# A minibinder interface on a mycobacterial haemophore domain

## The starting complex

The starting design was a 90-residue helical minibinder that lay against a largely helical site on its target, a haemophore haem-binding domain-containing protein from *Mycobacterium*. All structures and binding effects described here were predicted by computer, and none was measured experimentally.

Target sequence: MAAADVPADEPEPAPASQPNCTAADLAQVSSGVAAATSAYLFTHPDVNDYFTSLKGQPRSDMRDQLKQYMDANPQTHADLEGIRQPLTDFQNRCR

Starting binder: SEEAERAFFQTIQKIIMAVMDGDDDLEEILDEAGEEFDPEVVDFLYFVAEAVENFFFNLPGSDPESVKKFFKNLAKKIDDMKEKRGMRKQ

Structure prediction before any mutation:
Amino acid sequence: MAAADVPADEPEPAPASQPNCTAADLAQVSSGVAAATSAYLFTHPDVNDYFTSLKGQPRSDMRDQLKQYMDANPQTHADLEGIRQPLTDFQNRCR
Amino acid sequence: SEEAERAFFQTIQKIIMAVMDGDDDLEEILDEAGEEFDPEVVDFLYFVAEAVENFFFNLPGSDPESVKKFFKNLAKKIDDMKEKRGMRKQ
């Protein structure tokens, strides 16, 4: 069984151990989501200002205020959900 | 065991997702982990949650290389913990 080379152009499903479901793959997906979130915050200064105002608060306070903000700002909530879809896709693929 | 490693990795994924979501699910995830995993693993899961949360809320000042380095280092720590849990019986 020759396993040294990756097939050229065709994507293939990974085997049971799934090389696309490693900790490094999770890191790559998470990095991409974080970068997209950063770009979103840069282009939405009011959201960025809100996130910046949370810095230094206890974790439970940050989560409560963030949830309250997202409930009050449903478009922002939907936008951020869309941005993290690749992580949702990773979870579904790598169960 | 492989089931335990899979459950561990799935829990890590849930933690990262919950932190980025800003959702109350994180507390429930960590509570369930406390029932499933031994204390050393649970302490690591709390560490991951805190580290990712702190990094994410400092994101507006982060450059792309810092983002990649953070998650690359986290992936290494995840793999190190998996080796501890994956130690097979003699």

The binder's helix 1 ran along the target's Leu26, Leu87 and Phe90, and the following loop reached Arg84. Helix 3 met the target's Phe51, Leu54, Arg59 and Met62, while helix 4 rested on the stretch from Ala23 to Ala34. Each step mutated the binder and compared the result with the baseline, the best design up to that point.

## Helices 1 and 4

The first step, Q13Y, replaced a glutamine that packed against the target's Leu26 and Phe90. The variant was predicted to bind worse and was set aside. It could not be placed confidently on the target, so a poor fit for the bulky ring is only a conjecture.

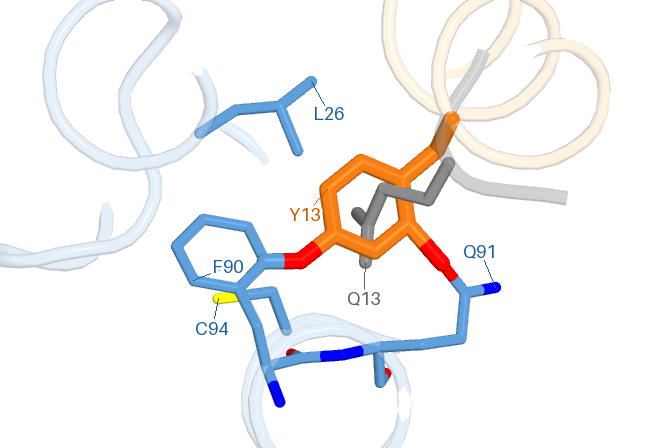
Q13Y near the target's Leu26 and Phe90, with the old side chain in gray, the new one in orange and target residues in blue. The close-ups each come from a single predicted structure, whose polar contacts are dashed; the text follows the consensus of the predictions, so the two can differ.

F71W enlarged a ring lying on the target's Ala27, Ser30, Ser31 and Ala34. The modelled interaction got stronger, and the variant became the baseline. Trp71 kept all these partners except Ala34, and the binder's Glu53 gained a salt bridge to Arg63. Small target side chains may offer a flat bed for the broad indole.

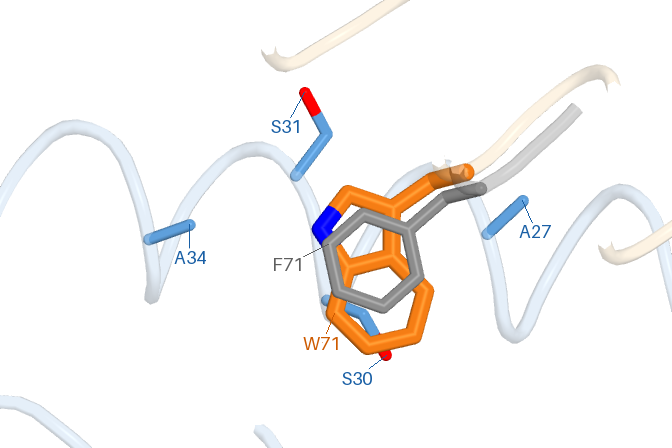
F71W beside the target's Ala27, Ser30, Ser31 and Ala34.

Q13I returned to the glutamine on the target's Leu26 and Phe90, together with G22P at a loop glycine that grazed Arg63, Leu66 and Lys67. The pair was predicted to boost binding and was retained. Ile13 added the target's Gln91 to its contacts, and Pro22 packed against Leu66, Lys67 and Met70. A compact nonpolar side chain and a stiffer loop could both have helped, though neither was tested alone.

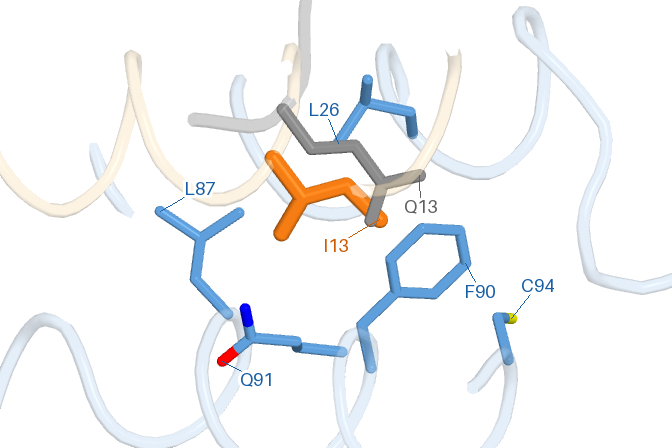
Q13I among the target's Leu26, Leu87, Phe90 and Gln91.

## The central contacts and their flanks

F57L removed an aromatic ring from the target's Leu54, Met62 and Leu66. Predicted binding was about the same, so the baseline stood. Leu57 lost Leu66 but held the other two, suggesting that a smaller hydrophobic group sufficed.

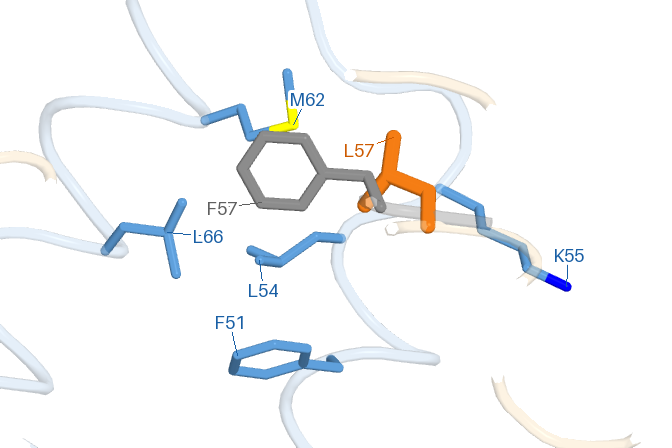
F57L facing the target's Leu54, Met62 and Leu66.

M17H altered a methionine that touched the target's Arg84, Leu87, Thr88 and Gln91 and made a backbone hydrogen bond to Arg84. The modelled interaction hardly changed, and methionine stayed. His17 kept Leu87 and Thr88 and hydrogen-bonded to the latter, perhaps offsetting the lost packing.

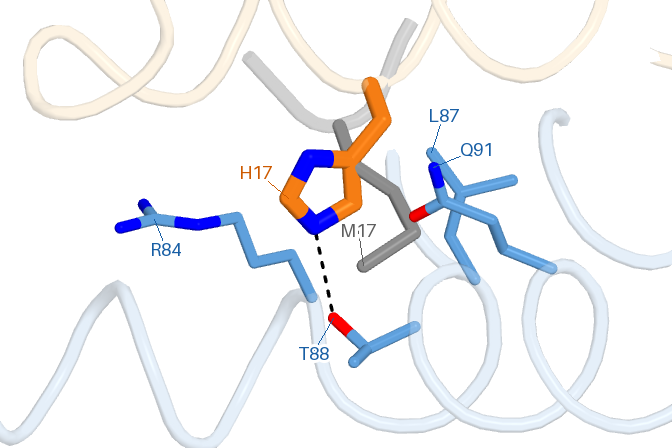
M17H near the target's Arg84, Leu87, Thr88 and Gln91.

A18Y and A75W enlarged two alanines, the first with a backbone hydrogen bond to the target's Arg63, the second resting on its Ala23. This variant was predicted to bind far worse and was discarded. No reliable pose emerged; crowding at either site was plausible but could not be established.

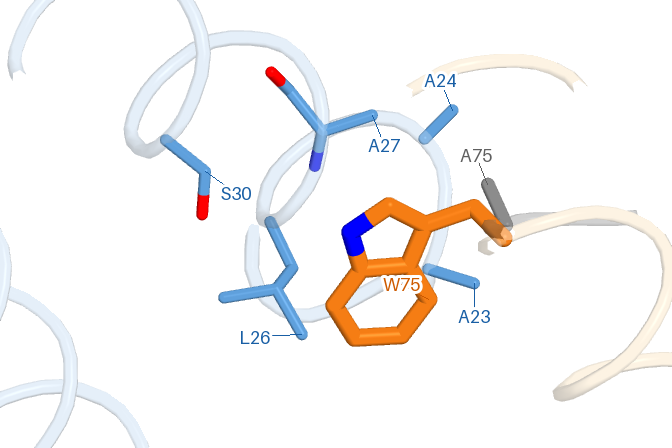
A75W, laid onto the baseline pose, beside the target's Ala23, Leu26 and Ala27.

The next step combined V19E, at a valine that brushed the target's Arg63, with E53Y, at a glutamate salt-bridged to Arg59 and Arg63. The modelled interaction got much weaker, and both were dropped. The binder shifted, Glu19 found no stable partner, and Tyr53 merely packed on Arg59. Removing a charge matched to two arginines was a likely cost, although V19E may have contributed.

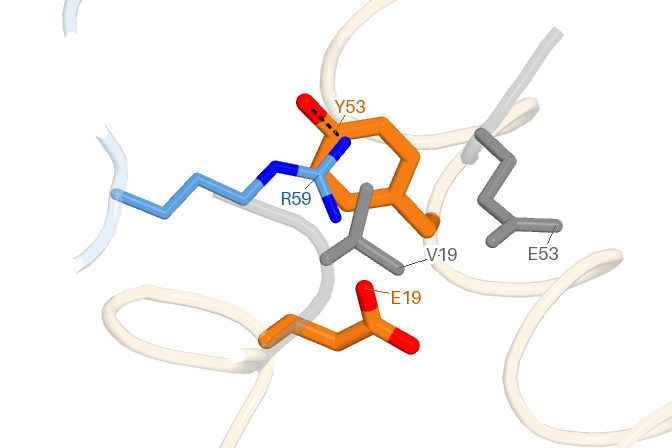
E53Y and V19E with the target's Arg59, the old binder laid onto the new pose.

A75F changed only the alanine on the target's Ala23. It was predicted to diminish binding sharply and was rejected. Phe75 reached the target's Leu26 and Ala27, but the binder's Phe9 lost Cys21 and Thr22, and its Ile16 lost Leu26. The ring apparently displaced helix 1 from its contacts, which would also fit the earlier tryptophan result.

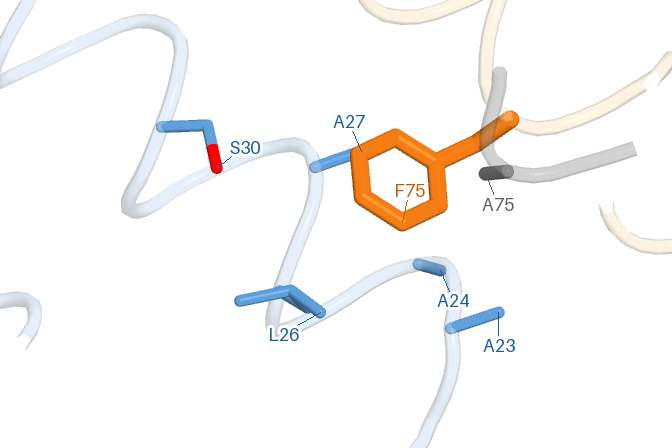
A75F against the target's Ala23, Leu26 and Ala27.

## The loop after helix 1 and the surrounding helices

D21N and D23Y replaced two loop aspartates. Asp21 had a salt bridge to the target's Arg84 and a hydrogen bond to His77, but lay near Glu81; Asp23 paired with Lys67 and touched His77, but lay near Asp71. The double mutant was predicted to bind better and became the baseline. Asn21 hydrogen-bonded to Arg84, while Tyr23 packed on Lys67, Met70 and His77 and hydrogen-bonded to Asp71 and the Lys67 backbone. Together, these contacts and the relief of like-charge repulsion probably outweighed the lost salt bridges.

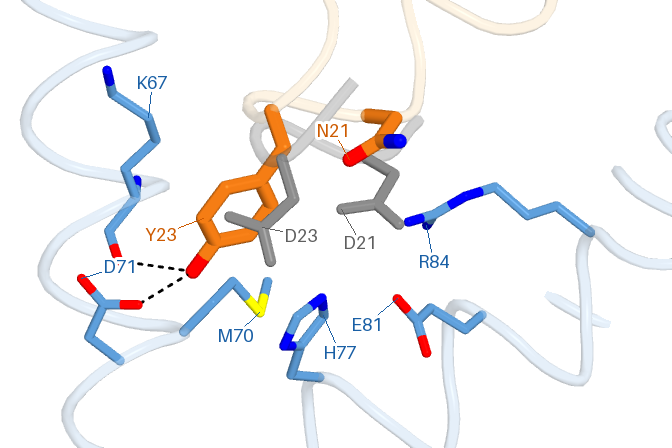
D21N and D23Y among the target's Lys67, Met70, Asp71, His77, Glu81 and Arg84.

F56W enlarged a ring on the target's Ala34, while N58D charged a residue only just in reach of Lys55. Modelled binding stayed roughly level, and neither was kept. Trp56 spread onto Val33 and Thr37 without evident benefit, and Asp58 seemed too peripheral to pair with the lysine.

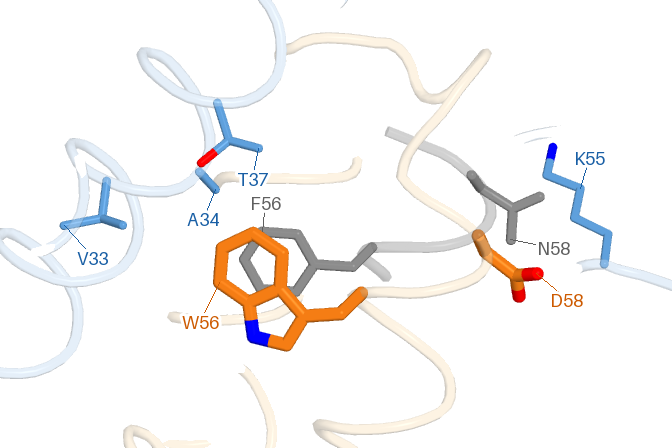
F56W and N58D near the target's Val33, Ala34, Thr37 and Lys55.

E5Q changed a glutamate that skimmed the target's Ala16, and N21K replaced the asparagine hydrogen-bonded to Arg84. Together they were predicted to diminish binding greatly, leaving the baseline in place. Gln5 made no lasting contact. Lys21 formed a salt bridge with Glu81, but the binder's Tyr23 lost both hydrogen bonds. A positive charge beside Arg84 may have unsettled the loop, although E5Q could not be excluded.

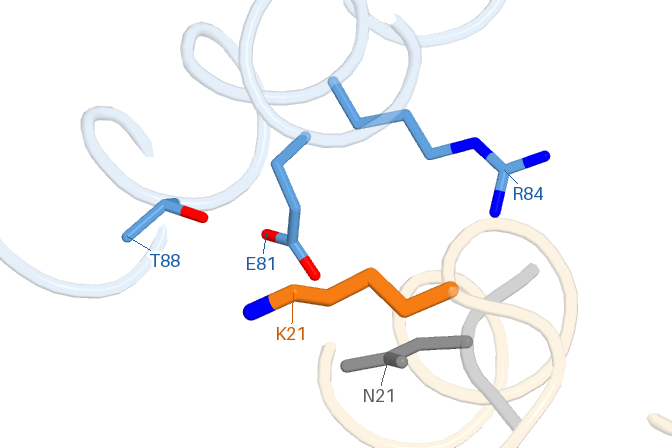
N21K beside the target's Glu81 and Arg84.

E2Y, at a residue in faint contact with the target's Ala14, accompanied Y23F, at the tyrosine hydrogen-bonded to Asp71 and the Lys67 backbone. The variant was predicted to bind much worse and was not adopted. Tyr2 had no consistent partner, while Phe23 preserved the ring's packing without the hydrogen bonds. The missing hydroxyl was the likelier cause, though it was not isolated.

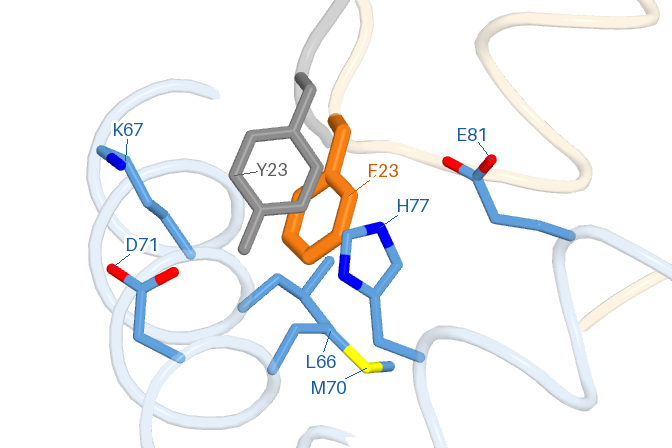
Y23F among the target's Lys67, Met70, Asp71 and His77.

M17V and M20F exchanged two methionines, one on the target's Leu87, Thr88 and Gln91, the other on Val33, Arg84 and Leu87. The modelled interaction grew stronger, and both were carried forward. Val17 retained Leu87 and Gln91, while Phe20 spanned Val33, Ala34 and Leu87 and made a backbone hydrogen bond to Arg84. Jointly, the less flexible side chains may have fitted this nonpolar patch more snugly.

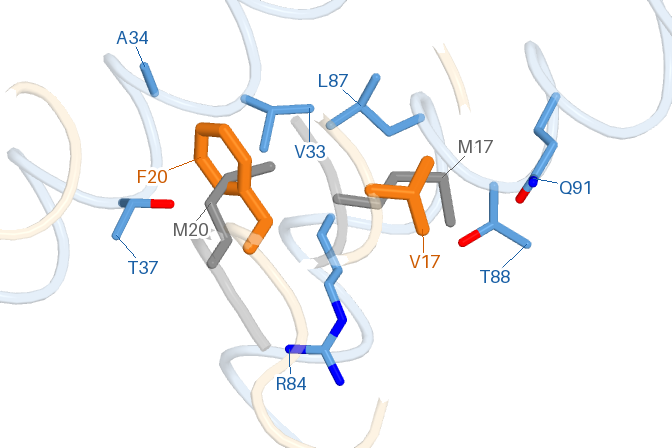
M17V and M20F near the target's Val33, Ala34, Arg84, Leu87 and Gln91.

## Helix 3 and the surface around the target's Ala23

F57I replaced the ring now touching the target's Leu54, Arg59, Met62, Arg63 and Leu66, and V67S changed a valine loosely adjoining Ser31, Ala34 and Ala35. Little difference in binding was predicted, so the baseline remained. Ser67 had no steady contact, while Ile57 packed on Leu54, Lys55 and Met62. As with leucine, covering Leu54 and Met62 appeared to be enough.

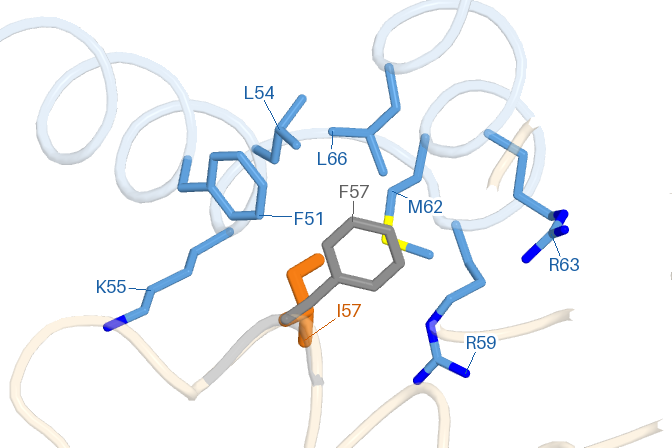
F57I facing the target's Leu54, Lys55, Met62 and Leu66.

F9M removed a ring that contacted the target's Cys21, Thr22, Ala23, Leu26 and Phe90. Predicted binding barely moved, and phenylalanine was kept. Met9 touched only Ala23, so the contacts did not explain this tolerance.

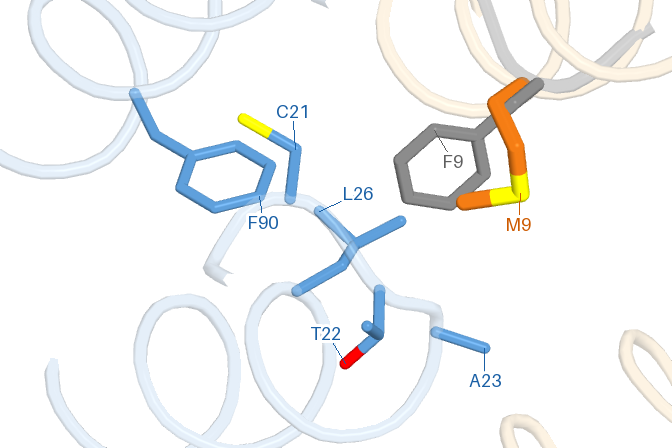
F9M near the target's Cys21, Thr22, Ala23, Leu26 and Phe90.

I78V shortened a side chain resting on the target's Ala23. The modelled interaction was essentially unchanged, and isoleucine remained. Val78 preserved the contact, suggesting that the extra carbon added little.

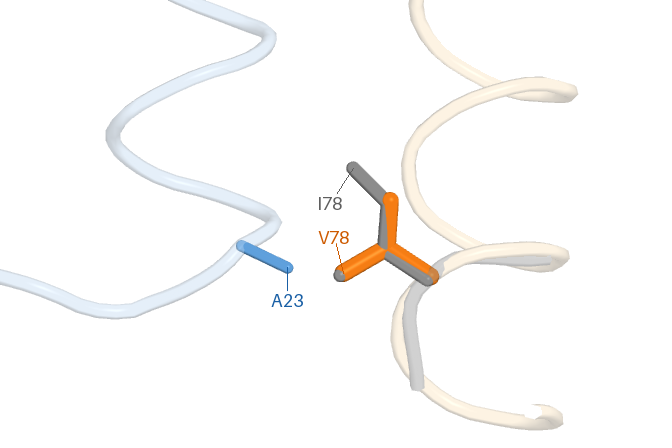
I78V beside the target's Ala23.

## The resulting interface

The best design carried Q13I, M17V, M20F, D21N, G22P, D23Y and F71W. It was predicted to bind far better than the starting design, with a confidently modelled interface.

Final binder: SEEAERAFFQTIIKIIVAVFNPYDDLEEILDEAGEEFDPEVVDFLYFVAEAVENFFFNLPGSDPESVKKFWKNLAKKIDDMKEKRGMRKQ

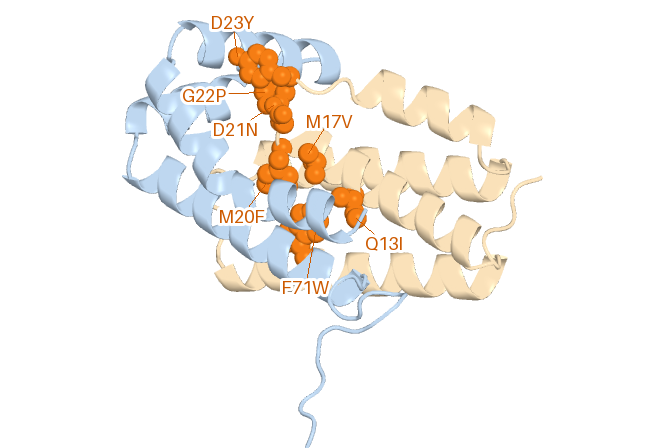
The final complex, with the target in pale blue, the binder in pale orange and side chains differing from the start as orange spheres.

The predictions favored nonpolar side chains along helix 1: compact ones at binder positions 13 and 17 and a ring at 20, covering the target's Leu26, Val33, Leu87 and Phe90. In the loop they favored neutral Asn21 against the target's Arg84, Pro22 against Leu66 and Lys67, and Tyr23 with its hydroxyl available to Asp71. These preferences came from paired mutations, whereas the benefit of Trp71 over the target's Ala27, Ser30 and Ser31 was shown alone.

On helix 3, the models supported keeping Glu53 beside the target's Arg59 and Arg63, with a hydrophobic residue at 57. Binder positions 9 and 78 tolerated conservative replacements. The clearest things to avoid were an aromatic ring at 75, where alanine fitted best, and tyrosine at 13; on paired evidence, lysine at 21, phenylalanine at 23 and tyrosine at 53 were also disfavored.